# Nanobody substitutions against a putative zinc finger

The target is a putative zinc-finger protein from Betaproteobacteria.

Target sequence: MMNCKQATRMVSAGLDRKLALSERLALRVHLFLCERCSNFARQSRFLRQAAQAAARRDKSDAER

Starting nanobody, numbered sequentially rather than by an antibody scheme: QLQLVESGGGLVQAGGSLRLSCTASGFTAEMGWFRQGPGKEREFVASIIGFIGMTNYADSVKGRFTISRDNAKNTLYLQMNSLKSEDTAVYYCAATTELSITPRPEEEDVDYWGKGTRVTVSS

The two are predicted to dock like this:
């Protein structure tokens, strides 16, 4: 079974590249069982989205 | 191109029940329901990984709604019990082709959306 270190590392990697189906399934099972890792995944995704949204606003402003 | 066909919406009195259905025309990794109430942003309701039957629910519906999937029929269900006026919304079937790295799919993870089916809960 995947441990918390493996799960958090896999979340971080998955933000930047495609994970294999087996890796994603193992991760989702771990997140189902572990609230701390689930919180980490949500927070990491949120921060990535916030950074991406800021970049899009800068691009949109430059085009006007 | 995958299609999602929803049915089962309608008008129901508070405290009542409805069952929504959604049939997918092809492979999905995860399916779920989102809803958009009047003047509100679309929000997550429930999801299921059909392959293993793992479910997730928004806190606002936990204990009242049950998501399920018939893998042979490629059909997703949402059993909605103890309905409240705040459940009034357009309900959208959602499907992903890959599993999200978050505990449940976020809106941007959804690859295919249904047209939506309206649920109105009267007091």
């Amino acid at each position: 079974m995947m441990n918390c270190k493996q799960a958090t590392r896999m979340v971080s990697a998955g933000l930047d590249r495609k994970l294999a189906l087996s890796e994603r399934l193992a991760l989702r099972v771990h997140l189902f069982l572990c609230e701390r890792c689930s919180n980490f995944a949500r927070q990491s995704r949120f921060l990535r989205q916030a950074a991406q949204a800021a970049a899009r606003r800068d691009k949109s402003d430059a085009e006007r | 191109q995958l299609q999602l066909v929803e049915s089962g919406g309608g008008l129901v009195q508070a405290g009542g029940s409805l069952r929504l259905s959604c049939t997918a025309s092809g492979f999905t990794a995860e399916m779920g329901w989102f809803r958009q109430g009047p003047g509100k942003e679309r929000e997550f309701v429930a999801s299921i990984i059909g392959f293993i039957g793992m479910t997730n629910y928004a806190d606002s519906v936990k204990g009242r709604f049950t998501i399920s999937r018939d893998n042979a029929k490629n059909t997703l269900y949402l059993q909605m019990n103890s309905l409240k006026s705040e459940d009034t919304a357009v309900y959208y079937c959602a499907a992903t082709t890959e599993l999200s790295i978050t505990p449940r799919p976020e809106e941007e993870d959804v690859d295919y959306w249904g047209k939506g089916t309206r649920v109105t809960v009267s007091s």

All structures and outcomes here are computed predictions, untested by experiment.

## Round 1: Ser100

The binder takes arginine in place of Ser100, which only grazes the target's Arg24, Arg28 and Arg45. The variant ranks lower than the starting design, which remains the baseline. It cannot be placed reliably on the target, plausibly because the added positive charge is repelled by those arginines.

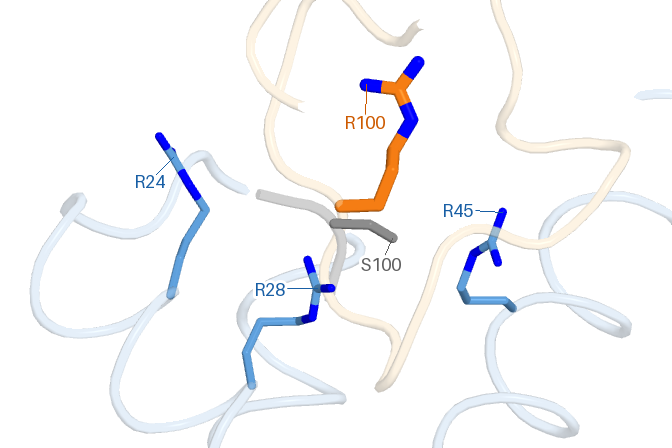
Arginine (orange) in place of Ser100 (gray), with target Arg24, Arg28 and Arg45 (blue). Here and below, any dashes link polar atoms that lie close in one sampled model; the text counts only contacts that most of the models share.

## Round 2: Leu99

Aspartate goes in place of Leu99, which rests against target Leu21, Arg24 and Leu25 and makes a backbone hydrogen bond to Arg24. This design ranks far lower. Its position on the target is uncertain, and the likely cost is trading a nonpolar side chain for a carboxylate that prefers water to neighbouring leucines.

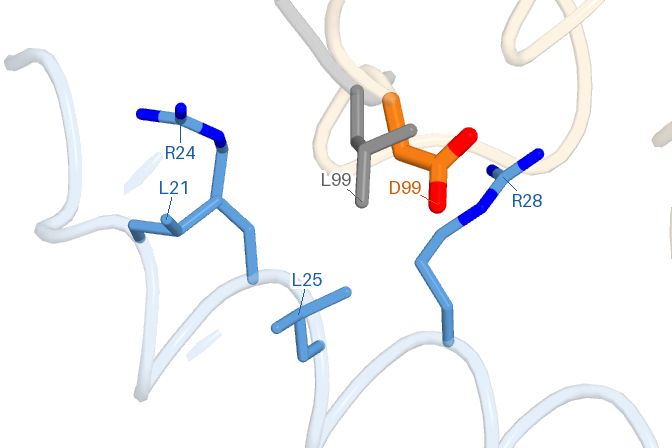
Aspartate in place of Leu99, with target Leu21, Arg24, Leu25 and Arg28.

## Round 3: Leu99

Tyrosine in place of Leu99 alters the same contact with target Leu21, Arg24 and Leu25. The ranking falls far below the baseline. No dependable arrangement emerges, but a long, rigid ring may fit this helical surface less well than leucine.

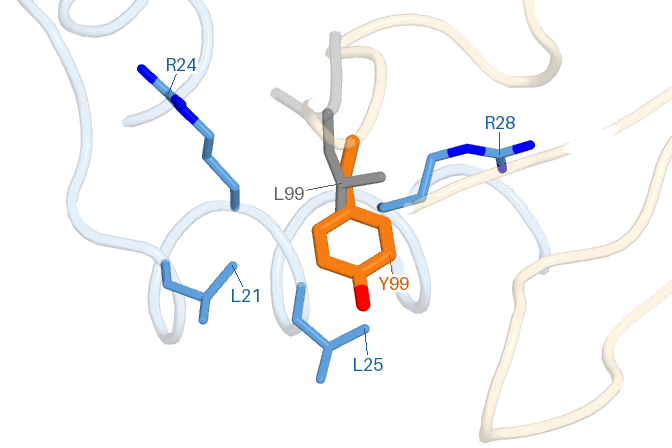
Tyrosine in place of Leu99, with target Leu21, Arg24, Leu25 and Arg28.

## Round 4: Ile101

The binder's Ile101 nestles against target Gly14, Leu15 and Leu27. With arginine in its place, the design ranks far lower. The complex is no longer modelled with confidence, probably because this nonpolar patch offers little to a long, charged side chain.

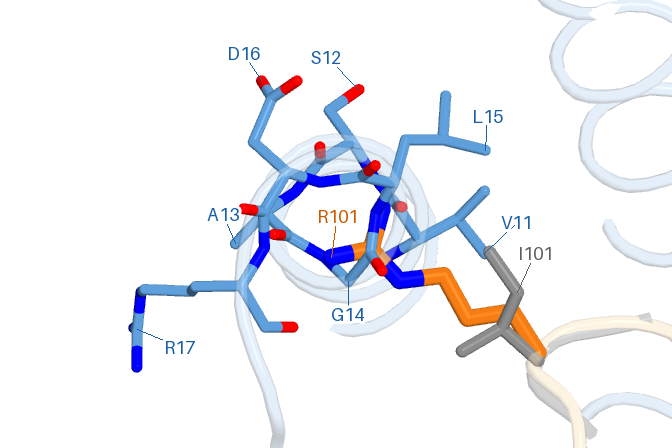
Arginine in place of Ile101, overlaid on the baseline pose, with target Val11 through Arg17.

## Round 5: Thr55

Histidine is tried in place of Thr55, which lightly brushes target Phe32. The ranking is essentially unchanged, and the baseline keeps threonine. Histidine makes similarly faint contact, suggesting a position at the margin of the interface.

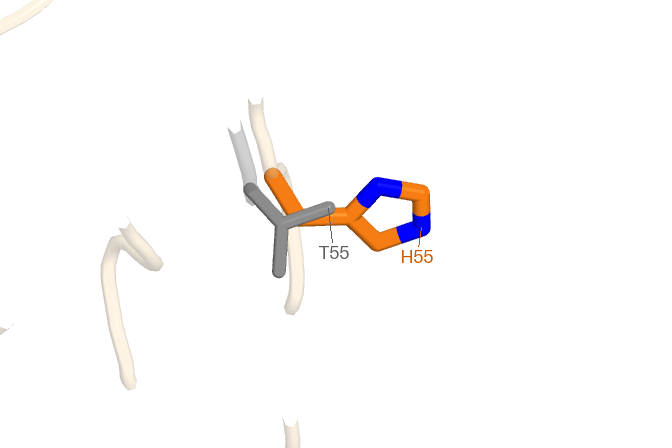
Histidine in place of Thr55, with no target residue near enough to be drawn.

## Round 6: Ala29

Leucine goes in place of Ala29, which has no consistent contact with the target. The variant ranks higher and becomes the baseline. Leu29 just reaches target Leu21, and a backbone hydrogen bond to target Arg28 shifts from the binder's Pro103 to Ser100. The larger side chain may extend the nonpolar contact, although so light a touch is only a partial explanation.

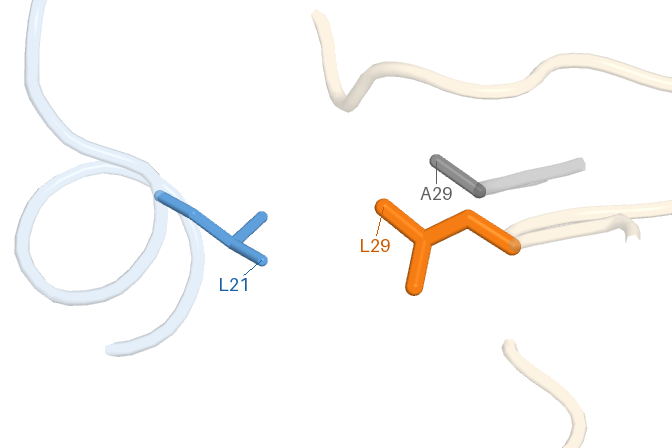
Leucine in place of Ala29, with target Leu21.

## Round 7: Arg104

The substitution is lysine in place of Arg104, a residue in glancing contact with target Arg28. It ranks lower and is set aside. Lysine also skims Arg28, while the binder's Leu29 settles against target Leu21 and its Leu99 loses a contact that the baseline makes with Arg28. The charge is conserved, and these small shifts do not clearly explain the drop.

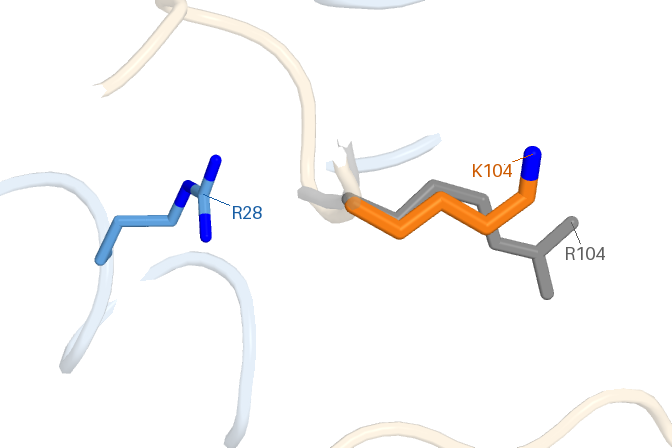
Lysine in place of Arg104, with target Arg28.

## Round 8: Glu30

Glutamine stands in place of Glu30, which forms a salt bridge with target Arg28. The result ranks far below the baseline, with no reliable placement on the target. Glutamine is nearly the same size as glutamate but neutral, so the negative charge appears to be what matters.

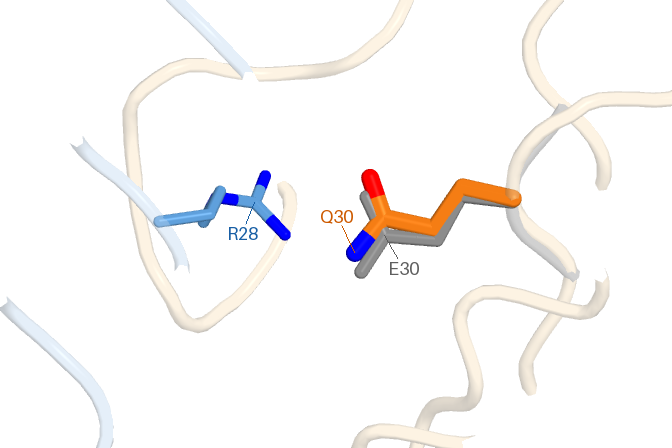
Glutamine in place of Glu30, overlaid on the baseline pose, with target Arg28.

## Round 9: Glu30

Tryptophan in place of Glu30 again changes the salt-bridge partner of target Arg28. This variant also ranks far lower, and its contacts cannot be assigned with confidence. The missing charge is the likely cause, with the bulk of the indole ring a possible further burden.

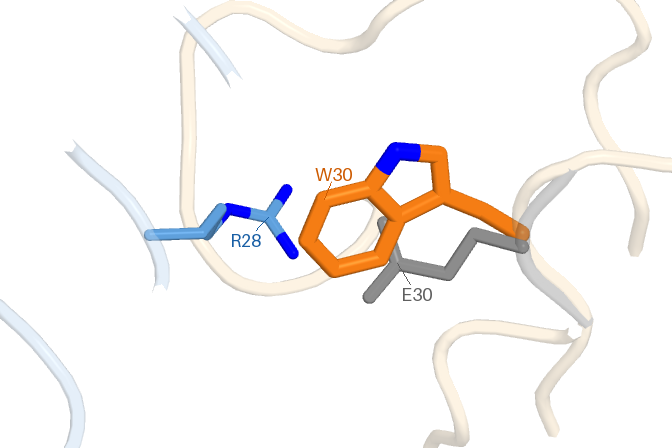
Tryptophan in place of Glu30, overlaid on the baseline pose, with target Arg28.

## Round 10: Met54

The binder's Met54 lies across target Arg28, Val29 and Phe32. Phenylalanine in its place ranks lower and leaves the geometry of the complex uncertain. Both side chains are nonpolar, so methionine's advantage may be the flexibility to follow the contour of the helix.

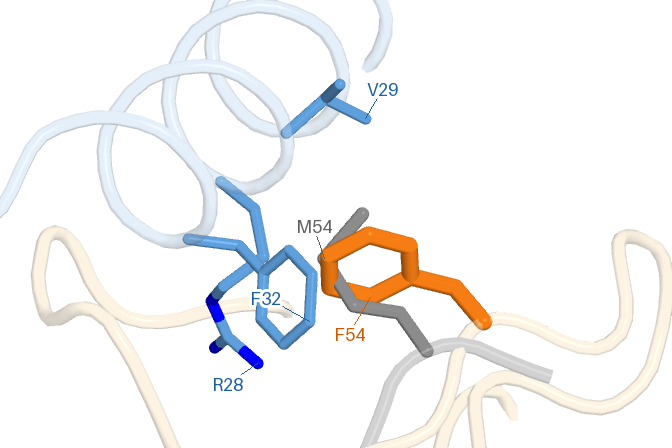
Phenylalanine in place of Met54, with target Arg28, Val29 and Phe32.

## Round 11: Ile101

Threonine goes in place of Ile101, which meets target Gly14, Leu15 and Leu27. The design ranks lower. Thr101 retains only Leu27. Elsewhere the binder's Leu99 loses contact with target Arg28, and target Arg45 loses a hydrogen bond with Thr102 and close packing with Glu108. Threonine is branched like isoleucine but smaller and more polar, so it probably covers the patch poorly and loosens the surrounding loop.

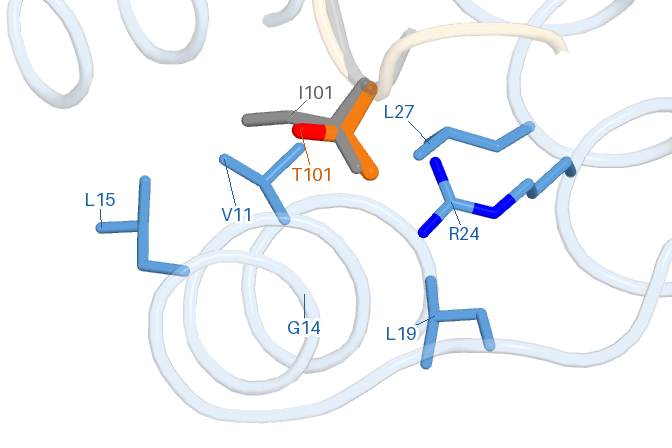
Threonine in place of Ile101, with target Val11, Gly14, Leu15, Leu19, Arg24 and Leu27.

## Round 12: Ile49

Glutamate is tried in place of Ile49, which leans on target Arg28. The variant ranks far lower and has no trustworthy modelled position. An acid near arginine can form a salt bridge, but this site seems to need nonpolar contact, and the binder's Glu30 already supplies a countercharge.

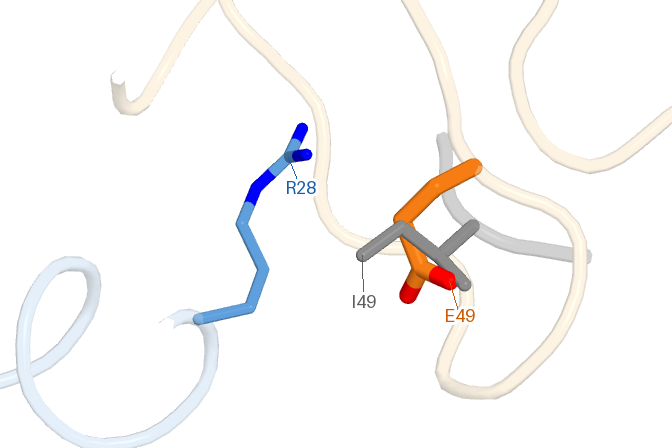
Glutamate in place of Ile49, with target Arg28.

## Round 13: Arg104

Aspartate goes in place of Arg104, which skims target Arg28. This design ranks higher and becomes the baseline, carrying Leu29 and Asp104.

Asp104 forms a salt bridge with target Arg42. The binder also gains contacts from Leu99 to target Leu21 and from Thr102 to target Ala41, plus a hydrogen bond from Ser100 to target Arg45. Target Arg28 loses its packing with Leu99 and its backbone hydrogen bond with Ser100. Reversing the charge plausibly turns repulsion from this arginine-rich face into attraction.

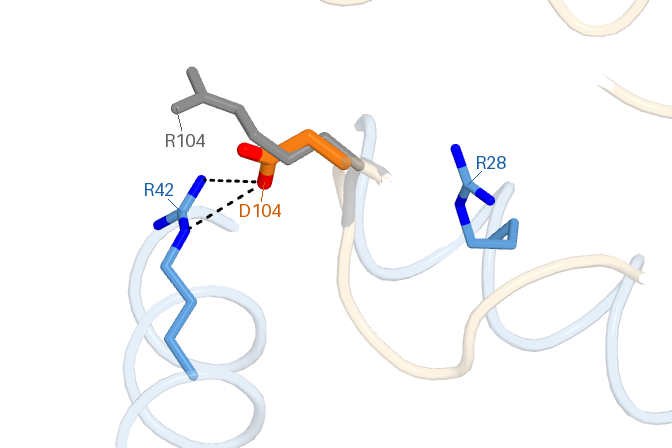
Aspartate in place of Arg104, with target Arg28 and Arg42.

## Round 14: Ile49

Glutamate in place of Ile49, the residue resting on target Arg28, is now tested on the new baseline. Once more it ranks far lower, without a dependable placement. The benefit of negative charge seems to depend on position, and here it apparently cannot make up for lost nonpolar packing.

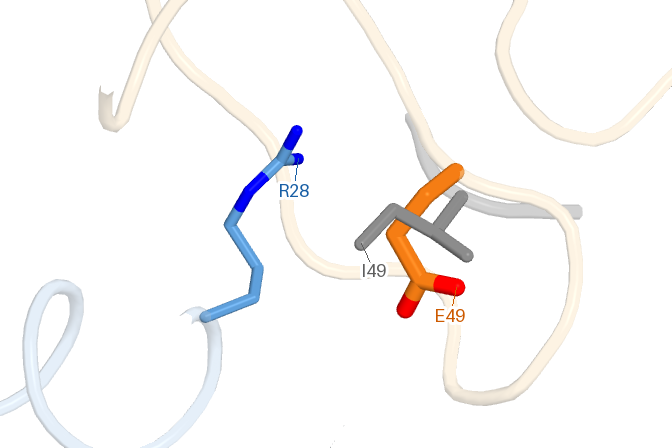
Glutamate in place of Ile49, with target Arg28.

## Round 15: Leu99

The binder takes histidine in place of Leu99, which contacts target Leu21, Arg24 and Leu25 and has a backbone hydrogen bond to Arg24. A far lower ranking follows. The new contacts are uncertain, but a flat, polar ring is probably a poor match for the target's leucines.

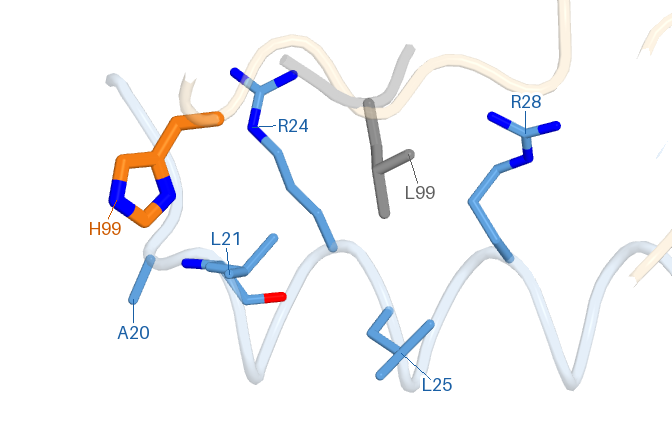
Histidine in place of Leu99, overlaid on the baseline pose, with target Ala20, Leu21, Arg24, Leu25 and Arg28.

## Round 16: Leu99

Valine in place of Leu99 presents another aliphatic side chain to target Leu21, Arg24 and Leu25. It ranks far lower, and the binder cannot be positioned with confidence. Nonpolar character alone seems insufficient: valine is shorter and branches nearer the backbone, so it may not reach the surface that leucine covers.

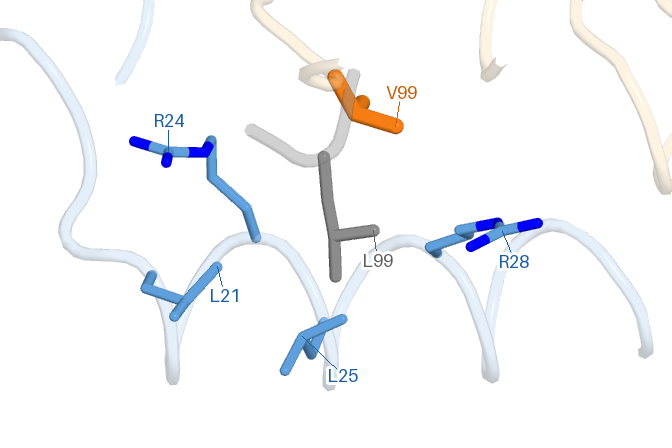
Valine in place of Leu99, with target Leu21, Arg24, Leu25 and Arg28.

## Round 17: Asp104

Glutamate stands in place of Asp104, the salt-bridge partner of target Arg42. The substitution ranks higher and joins Leu29 in the baseline. Glu104 keeps the same bridge. Its extra methylene may let the charges meet more comfortably, though the contacts alone do not explain the gain.

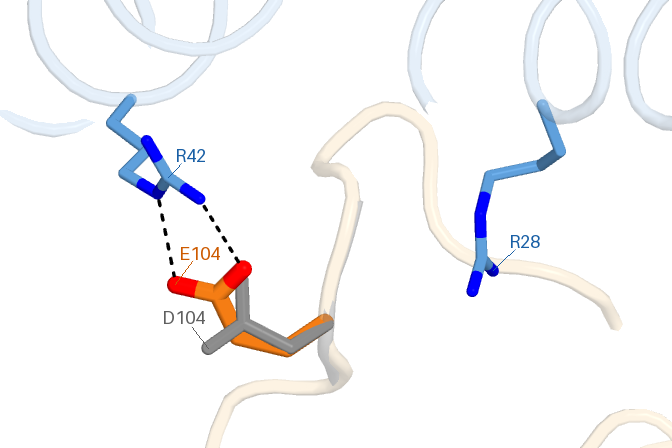
Glutamate in place of Asp104, with target Arg28 and Arg42.

## Round 18: Leu99

Tyrosine in place of Leu99 returns on this baseline, where leucine still lies against target Leu21, Arg24 and Leu25. The variant ranks far lower. Tyr99 preserves those contacts and the backbone hydrogen bond to Arg24, but the binder's Phe51 parts from target Leu25. The larger ring may be accommodated only at a neighbour's expense.

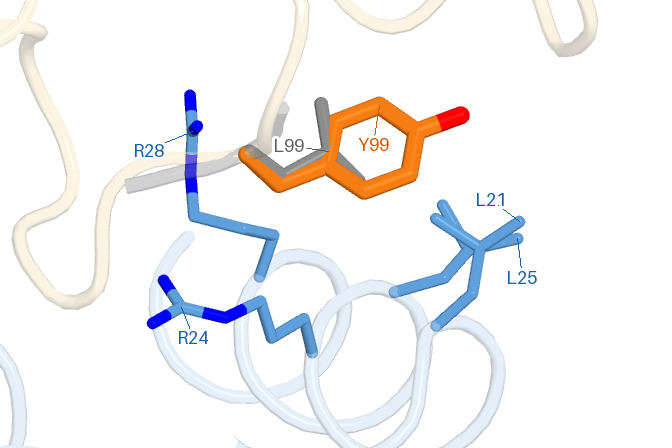
Tyrosine in place of Leu99, with target Leu21, Arg24, Leu25 and Arg28.

## Round 19: Glu98

Serine goes in place of Glu98, which forms a salt bridge with Lys18 in a target loop. The design ranks about level with the baseline, so glutamate stays. Ser98 loses the bridge and merely brushes target Arg24. That ion pair apparently contributes little, perhaps because water competes for both charges.

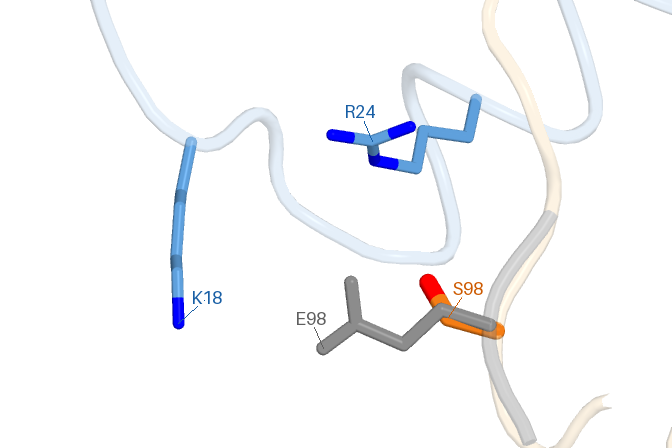
Serine in place of Glu98, with target Lys18 and Arg24.

## The final design

The best design comes from round 17, with leucine in place of Ala29 and glutamate in place of Arg104. It ranks far higher than the start, and its interface is predicted with moderate confidence.

Final sequence: QLQLVESGGGLVQAGGSLRLSCTASGFTLEMGWFRQGPGKEREFVASIIGFIGMTNYADSVKGRFTISRDNAKNTLYLQMNSLKSEDTAVYYCAATTELSITPEPEEEDVDYWGKGTRVTVSS

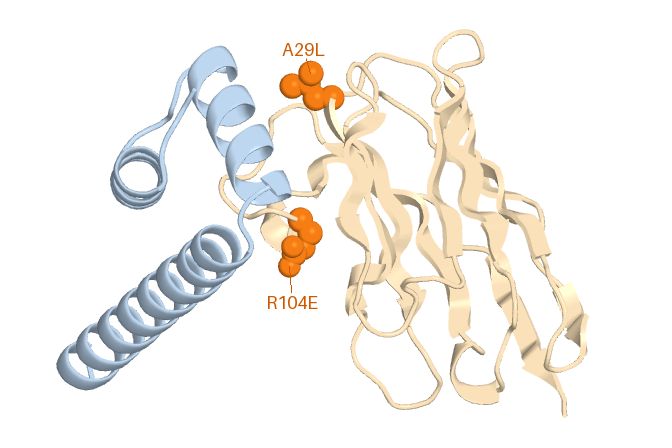
The whole final complex, with the target pale blue, the binder pale orange and the side chains that differ from the start as orange spheres.

## What this target wants from a binder

The predictions favor well-placed acids facing the target's arginines: Glu30 opposite Arg28, and an acid at position 104, preferably glutamate, opposite Arg42. The binder's Glu106, Glu108 and Asp109 also pair with target Arg45 in the final model, although no round tests them.

They also favor nonpolar side chains of particular shapes. On the binder, Leu99 outranks every replacement tried against the target's Leu21 and Leu25, Ile101 suits the patch around Leu15 and Leu27, and Ile49 and flexible Met54 suit the surface around Arg28. Leucine is preferred to alanine at position 29, while positions 55 and 98 tolerate the substitutions tried.

The changes to avoid, by these predictions, are removing the charge at position 30, placing positive charge at 100 or 104, putting charged or polar groups at 49, 99 or 101, and assuming that any nonpolar side chain will serve at 54 or 99.